The starting design is a 69-residue helical minibinder directed at SirA, the sporulation inhibitor of replication from Bacillaceae. None of the binders here has been made or tested, so every structure and every effect on binding is a prediction.

Target sequence: MIGYWIYWMNHEIAAHYANRTEKIVELFREYSDAKAPQKELIARQIRYITEPIPSALIDEALHKQFGRRLDYRSEKSIYMIQTRKAEDEATLILQNRRLMLMVENNEETVVSQMFEALSTITPHFLAVDFRFNGAQWIAQKIEKRKFA

Starting binder: MSIKEIIEEIVKEFGSDELKSGLKWFFDDPDDDDKLSLKEKLKILMKILKAFKKFSKKLRKKLEKLIKK

Structure prediction before any mutation:
């Protein structure tokens, strides 16, 4: 199982940290390890550098990408693809300021299609792995795949 | 049953250190505007886990008990 937290980064932050995503990852890691009152200060920094994610934009993008698939389901802020083999499962959960993506069996096609759909909304989605080891701009990963 | 114990039960079922980290952060959201109760977070978590084949009846029953409290 592979997981990502996906944040809509503020456009100024995305431009400034385009090649320094480890700094953003460090901030999230600091939040995870911090205690009050410092934890509240770091939380404000995270809210300052990110954007709330409008559910209507997510609904529209995923429905456009996956709406004709029989194995696609959505239920208020939860979006699921489960193939007939049940070997390839992807679940995306929308919270106010972040998306949680969980993928079973590492199916690259479904993940790539999800990233493609999200990239139609903004180029500033940053995917952070669940263990805080790294981050990648979803739009950049899609562009590299197109030219490889 | 504590949040830590809930995470441990789920990780035992799925056997992933990556999932353990993700669940820790799922329950520790820096956005204070998201005032979901523990019950509401557990309901969301159950919907997520139901999407994956490996969700056992035993774990489901444990989580349902916690939600009902």
């Amino acid at each position: 199982m592979i997981g990502y937290w996906i944040y809509w980064m503020n456009h100024e932050i995305a431009a400034h940290y385009a090649n320094r995503t480890e700094k953003i990852v460090e901030l999230f890691r600091e939040y995870s390890d911090a205690k009050a009152p410092q934890k509240e200060l770091i939380a404000r920094q995270i809210r300052y550098i990110t954007e709330p994610i409008p559910s209507a934009l997510i609904d529209e993008a995923l429905h456009k990408q996956f709406g004709r698939r029989l194995d696609y389901r959505s239920e208020k802020s939860i979006y699921m693809i489960q193939t007939r083999k049940a070997e390839d499962e992807a679940t995306l959960i929308l919270q106010n300021r972040r998306l949680m993506l969980m993928v079973e069996n590492n199916e690259e096609t479904v993940v790539s299609q999800m990233f493609e759909a999200l990239s139609t909304i903004t180029p500033h989605f940053l995917a952070v792995d669940f263990r805080f080891n790294g981050a990648q701009w979803i739009a950049q990963k899609i562009e590299k795949r197109k030219f490889a | 049953m504590s949040i830590k114990e809930i995470i441990e039960e789920i990780v035992k079922e799925f056997g992933s250190d990556e999932l353990k980290s993700g669940l820790k952060w799922f329950f520790d959201d820096p956005d204070d505007d998201d005032k979901l109760s523990l019950k509401e977070k557990l309901k969301i978590l159950m919907k997520i886990l139901k999407a994956f084949k490996k969700f056992s009846k035993k774990l489901r029953k444990k989580l349902e008990k916690l939600i009902k409290k």

The binder meets SirA along three stretches. Its second helix lays W25 and F26 against the target's W5, with E18 and S21 beside the target's R131. An acidic loop follows, from D28 to D32, facing SirA's basic K39, R47, R97 and R98. Finally, I48 in the third helix and F52 just beyond it rest on target strands carrying T91, I93 and M102. Each candidate edits the running best and is compared with it.

## Candidate 1: D32->E

Does D32->E leave the binder's predicted affinity intact? Yes, it is about the same. The loop aspartate forms a salt bridge with SirA's R47, and glutamate keeps it. The longer side chain also leans on R47 but comes near the target's negative E40, so a small gain and a small cost may cancel. The starting design remains the running best.

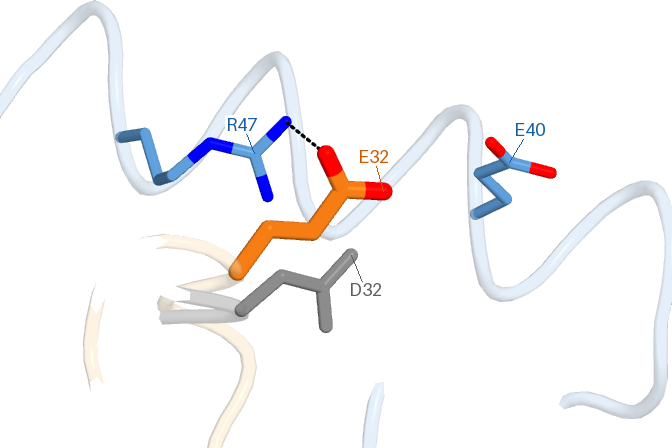
D32->E near the target's E40 and R47, with the old side chain in gray, the new one in orange and target residues in blue. Only one of the repeated predictions is pictured each time, with dashes for its possible hydrogen bonds; some don't hold up in repeat predictions, and the text doesn't count them.

## Candidate 2: S21->D and A51->S

Is the variant with S21->D and A51->S predicted to be a stronger binder than the running best? Yes, much stronger. In the third helix, S51 keeps alanine's backbone hydrogen bond to SirA's Q82, and adds a hydrogen bond to T91 and contact with M80. In the second helix, D21 only grazes the target's F130 and R131, though its charge suits the arginine. The binder's K53 also gains a salt bridge with SirA's E87.

The new hydroxyl is an attractive explanation, but neither edit is tested alone. Both are carried forward.

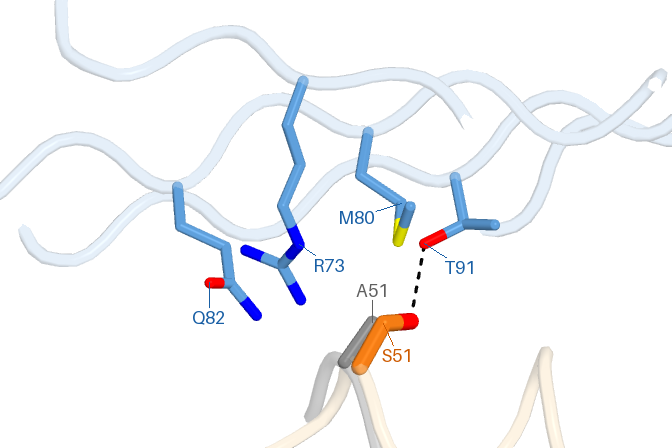
A51->S with the target's M80, Q82 and T91.

## Candidate 3: W25->F and F52->Y

In the model, do W25->F and F52->Y tighten or loosen the complex? They loosen it. F25 keeps most of tryptophan's neighbors, including SirA's W5, F28 and F132. Position 52 changes more: phenylalanine touches the target's M1, E89, T91, M102 and E104, while tyrosine keeps only E89. The added hydroxyl may fit this partly nonpolar patch poorly, although the two edits cannot be separated. Neither is kept.

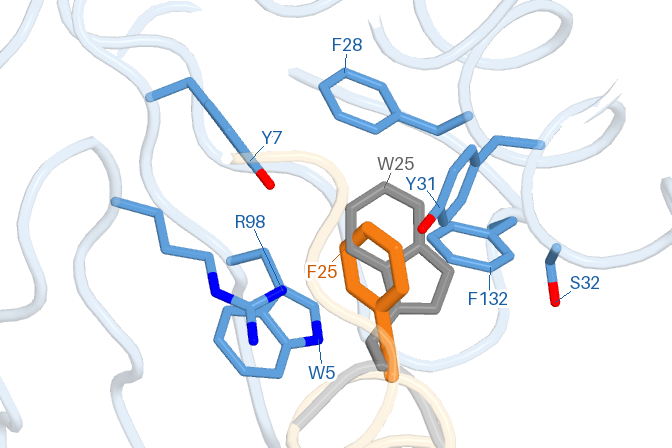
W25->F among the target's W5, Y7, F28, Y31 and F132.

## Candidate 4: I48->F

Is the predicted effect of I48->F on affinity positive, negative or null? Negative. Isoleucine in the third helix sits against SirA's I93 and M102, and phenylalanine extends that to T91 and M100. However, the binder's F52 loses touch with the target's M1, and the salt bridge from its K53 disappears. The ring is probably too bulky to let its neighbors settle, and the edit is dropped.

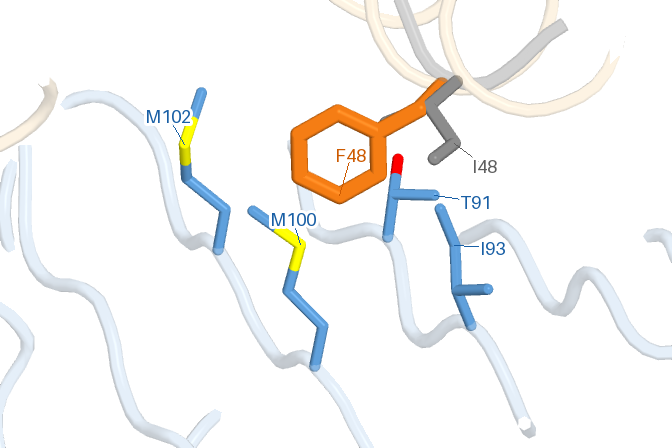
I48->F beside the target's T91, I93, M100 and M102.

## Candidate 5: D29->R and F52->R

Should the pair D29->R and F52->R be considered a gain of binding? No, predicted binding falls sharply. Reversing the charge at loop position 29 removes a salt bridge with SirA's R98, leaving a backbone hydrogen bond to its Y31. R52 pairs with the target's E104 but gives up phenylalanine's contacts with M1, E89, T91 and M102. Either loss could be responsible, and both edits are discarded.

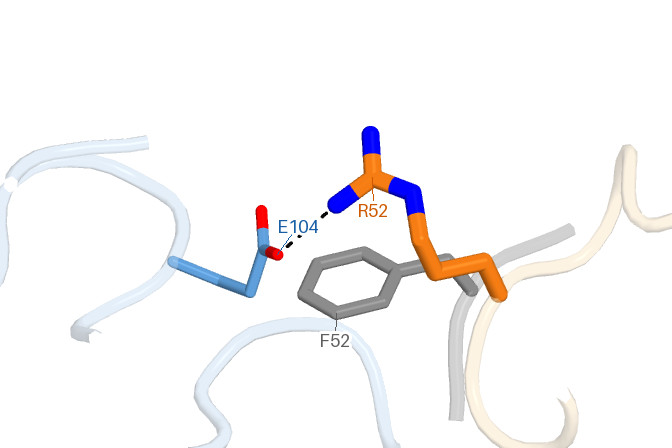
F52->R near the target's E104, with the old binder laid onto the new pose.

## Candidate 6: I48->R

Would the I48->R variant be preferred over the running best for engaging SirA? No, the running best is predicted to bind far better. Arginine makes a salt bridge with the target's E89 and a hydrogen bond to T91, but leaves I93. Nearby, the binder's K47 and S51 lose their contacts with SirA's I78 and M80. A long, charged side chain seems to disturb this tight, largely nonpolar spot, so isoleucine stays.

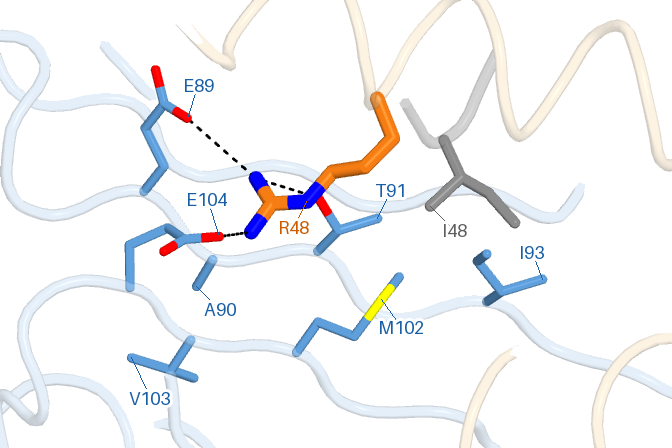
I48->R with the target's E89, T91, I93 and M102.

## Candidate 7: F52->M

Does F52->M leave predicted affinity intact? No, it drops steeply. Methionine merely brushes SirA's M1, E89 and E104, and loses the contacts phenylalanine makes with T91 and M102. This single edit suggests that being hydrophobic is not enough here: a flat, rigid ring appears to fill the site as a flexible chain cannot. F52 is retained.

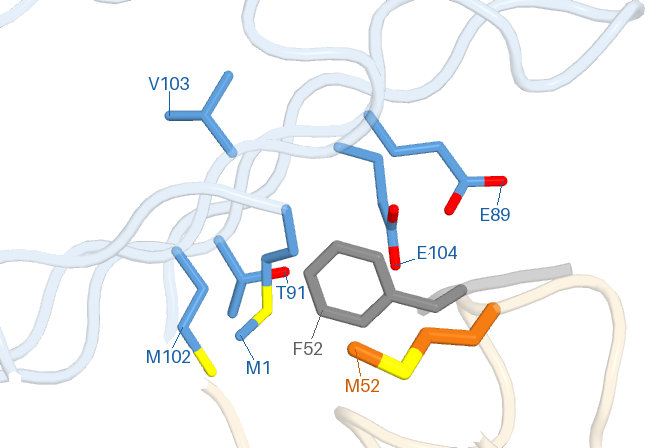
F52->M beside the target's M1, E89, T91, M102 and E104.

## Candidate 8: L19->M and D21->L

Is the variant with L19->M and D21->L expected to bind more strongly than the running best? No, much more weakly. Both edits lie in the second helix. Position 19 trades SirA's M102 for its M1, and L21 lies more fully against the target's F130 and R131 than aspartate does. Removing a negative charge beside that arginine may hurt, but so may the shift at 19. Neither edit is carried forward.

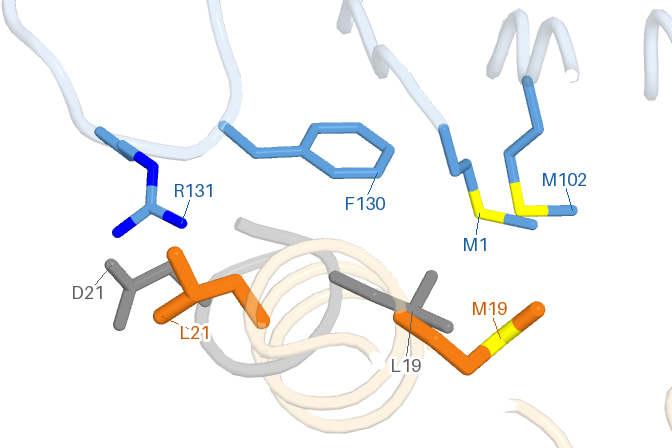
L19->M and D21->L with the target's M1, M102, F130 and R131.

## Candidate 9: P30->L

Does P30->L tighten or loosen the modelled complex? It loosens it considerably. Leucine touches the same target residues as proline, Y31, A43 and I46, and keeps the backbone hydrogen bond to R47, so its own contacts do not explain the result. Proline restricts the backbone and may hold the loop in shape. Consistent with that, the binder's F26 loses its backbone hydrogen bond to SirA's R98. Proline stays.

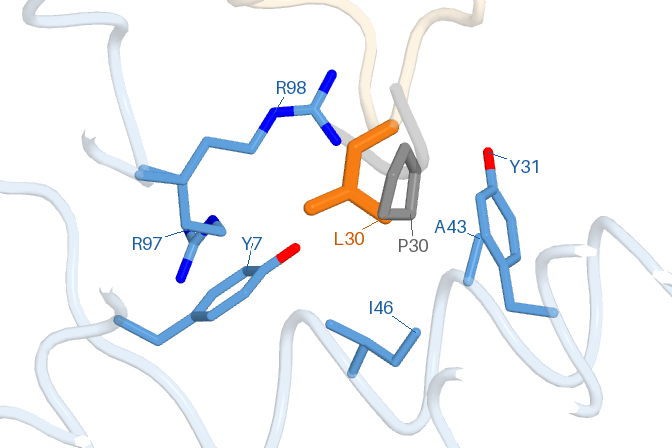
P30->L against the target's Y31, A43 and I46.

## Candidate 10: K53->H

Is the computed effect of K53->H on affinity positive, negative or null? Strongly negative. Lysine, in the loop after the third helix, forms a salt bridge with SirA's E87 and lies along E89, to which its backbone makes a hydrogen bond. Histidine holds no lasting contact with the target. Shorter and mostly uncharged, it is probably a poor partner for these glutamates, and it is not kept.

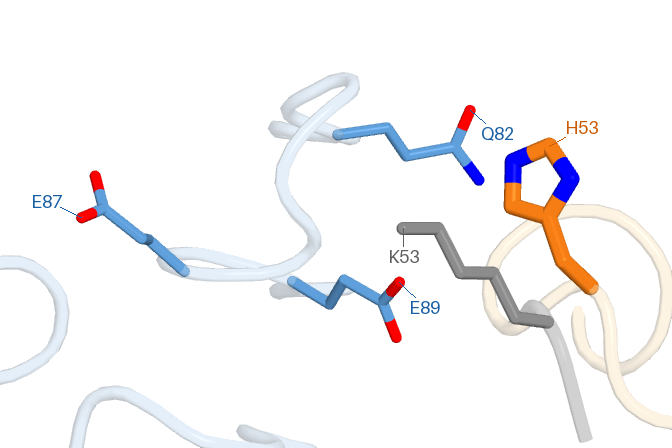
K53->H near the target's Q82, E87 and E89.

## Candidate 11: K53->A

Should K53->A count as a gain-of-binding variant? No, it loses a great deal of predicted binding. Alanine only skims SirA's E87, and both the salt bridge and the hold on E89 are gone. Since a ring and a small side chain fare alike, the likely cause is the loss of lysine's reach and charge. The running best is unchanged.

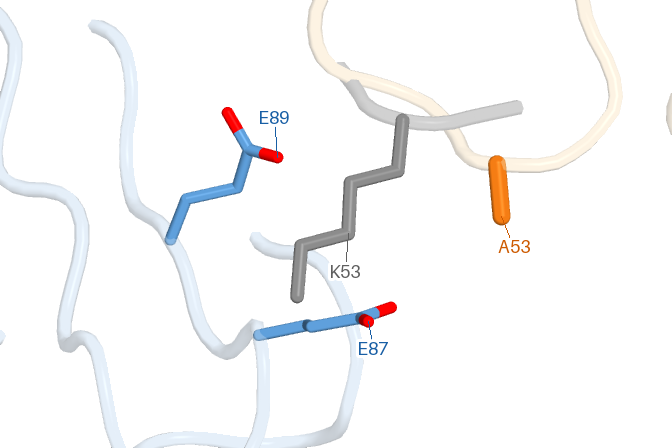
K53->A near the target's E87 and E89.

## Candidate 12: E18->G and W25->S

Would the variant with E18->G and W25->S be preferred for engaging the target? No, the running best is predicted to bind much better. G18 loses glutamate's salt bridge with SirA's R131. S25 still touches the target's W5 and hydrogen-bonds to R98, but gives up F28, Y31, S32 and F132. Glycine also tends to destabilize helices, and both edits fall in the second helix. This candidate cannot say which is to blame, and the pair is dropped.

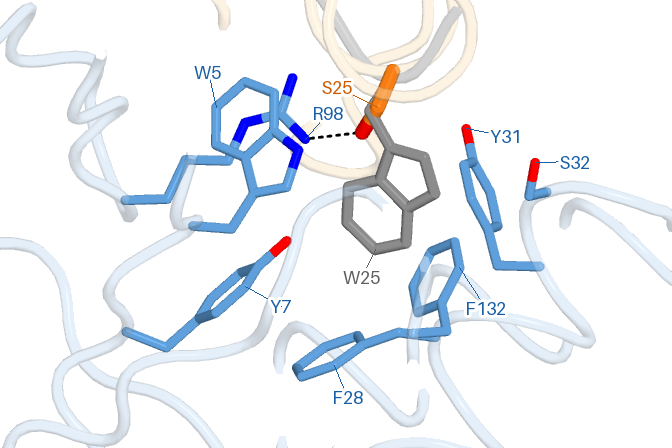
W25->S with the target's W5, F28, Y31, R98 and F132.

## Candidate 13: I48->A and K54->E

Do I48->A and K54->E leave predicted affinity intact? In fact, it increases. A48 lets go of SirA's M102, keeps I93 and gains a backbone hydrogen bond to T91, while the binder's F26 gains contact with the target's Q95 and M100. E54 looks less favorable, replacing a salt bridge to SirA's E104 with like charges near E89 and E104. The salt bridge from the binder's K53 also goes.

A smaller residue at 48 may let the helix seat better, which would fit the results with phenylalanine and arginine, but neither edit is isolated. Both join the running best.

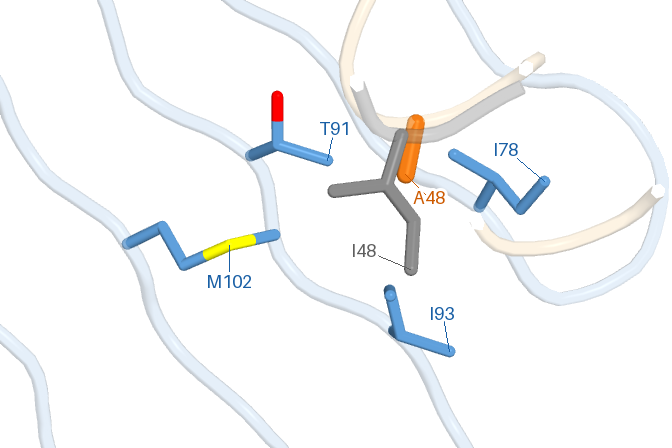
I48->A with the target's I78, T91, I93 and M102.

## Candidate 14: E18->A and D32->E

Is the variant with E18->A and D32->E a stronger binder in the model? No, it is roughly equivalent. A18 keeps contact with SirA's R131 but loses I2, F130 and a hydrogen bond to the backbone of G3. E32 forms a salt bridge with the target's R47, where aspartate by now has no stable contact. The changes may offset each other, or both may matter little. Neither is adopted.

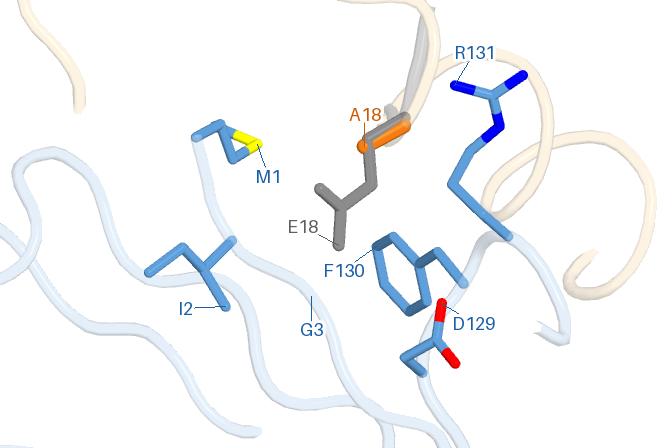
E18->A near the target's I2, G3, F130 and R131.

## Candidate 15: K47->I

In the model, does K47->I tighten or loosen the complex? Neither to any clear degree. The binder's lysine, in the third helix, rests against SirA's I78, and isoleucine adds E75 and M80. The extra contact brings no evident benefit, suggesting that this position accepts either kind of side chain. Lysine stays.

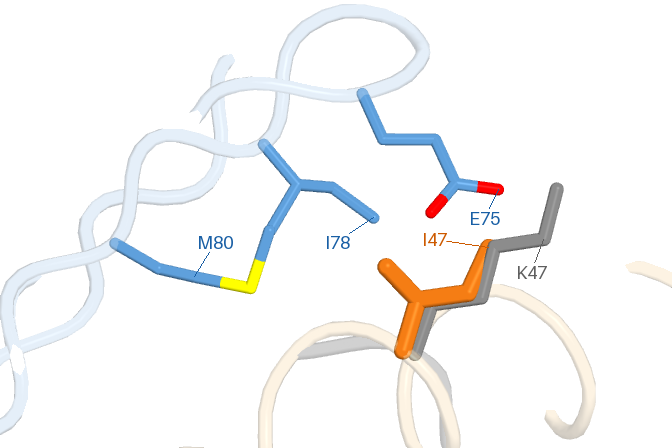
K47->I beside the target's E75, I78 and M80.

## Candidate 16: D29->Y

Is the effect of D29->Y on predicted affinity positive, negative or null? Negative. Tyrosine spreads over SirA's Y31, I46 and R98, but cannot form aspartate's salt bridge with R98. Next door, the binder's D28 loses its hydrogen bond to the target's Y31, and P30 loses contact with I46. A compact acidic residue seems to suit this loop better, so the edit is discarded.

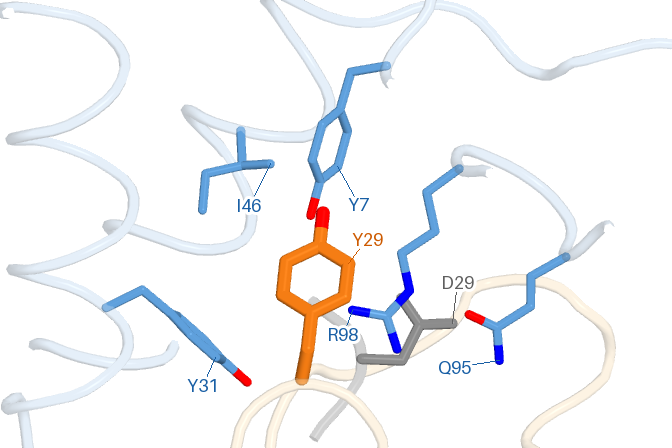
D29->Y with the target's Y31, I46 and R98.

## Candidate 17: W25->S

Should W25->S be considered a gain-of-binding variant? Yes, it gains predicted binding. In the current running best, tryptophan touches only SirA's W5 and F132, with a backbone hydrogen bond to R98. Serine keeps all of this except F132, and the binder's D31 gains contact with the target's N96. These small changes do not clearly explain the improvement, and the edit is carried forward.

The same edit fared badly alongside E18->G. That casts suspicion on the glycine, although positions 48 and 54 have also changed since then.

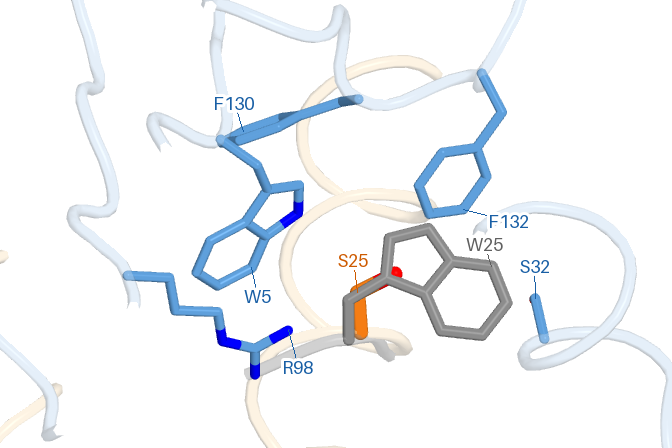
W25->S with the target's W5, R98 and F132.

## Candidate 18: E18->A

Would the E18->A variant be preferred over the running best? No, neither is predicted to bind clearly better. Alanine trades glutamate's contacts with SirA's I2, F130 and the backbone of G3 for contact with R131. The glutamate side chain thus appears dispensable, so if glycine was the earlier problem, helix flexibility is a plausible reason. E18 remains.

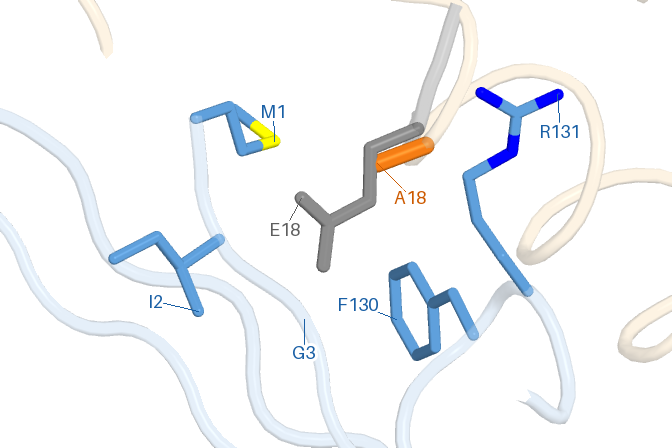
E18->A near the target's I2, G3, F130 and R131.

## The overall best

Candidate 17 is the best design, and it is predicted to bind far better than the start, with a confidently modelled interface. It carries S21->D, W25->S, I48->A, A51->S and K54->E.

Final binder: MSIKEIIEEIVKEFGSDELKDGLKSFFDDPDDDDKLSLKEKLKILMKALKSFKEFSKKLRKKLEKLIKK

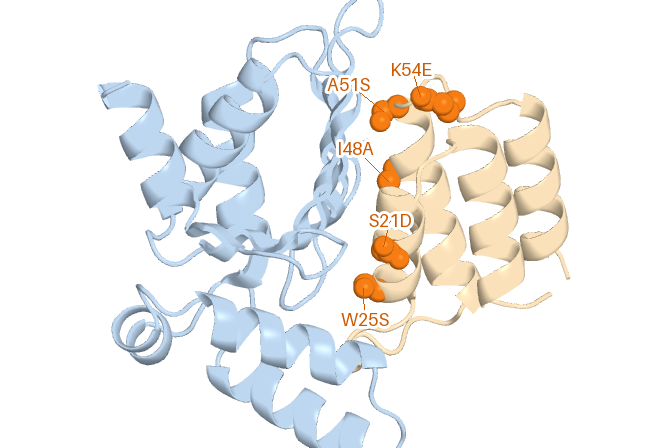
The final complex, with the target in pale blue, the binder in pale orange and the side chains that differ from the start as orange spheres.

## What SirA wants from a binder

Around the end of the third helix, the predictions favor phenylalanine at binder position 52, over SirA's T91 and M102, and lysine at 53, facing its E87 and E89. They disfavor methionine at 52, histidine or alanine at 53, and bulky or charged replacements such as phenylalanine and arginine at 48. Alanine at 48 and serine at 51, both hydrogen-bonded to the target's T91, belong to the best design, though each arrived with a second edit. The binder's E54 sits near like charges and has no demonstrated benefit of its own.

In the central loop, the predictions favor proline at 30 and aspartate at 29, paired with SirA's R98. The binder's D28 and D31 also form salt bridges, with the target's K39 and R97, but are never varied.

In the second helix, serine is favored over tryptophan at 25 in the final setting. The binder's F26 covers SirA's W5, I93 and M100, and its D21 pairs with R131, though neither contribution is isolated. Position 18 tolerates alanine, with glycine best treated cautiously, and positions 32 and 47 also allow some latitude. Above all, the predictions give little reason to add bulk for the sake of extra contact: larger residues at 29 and 48 touch more of SirA, yet are expected to bind it less well.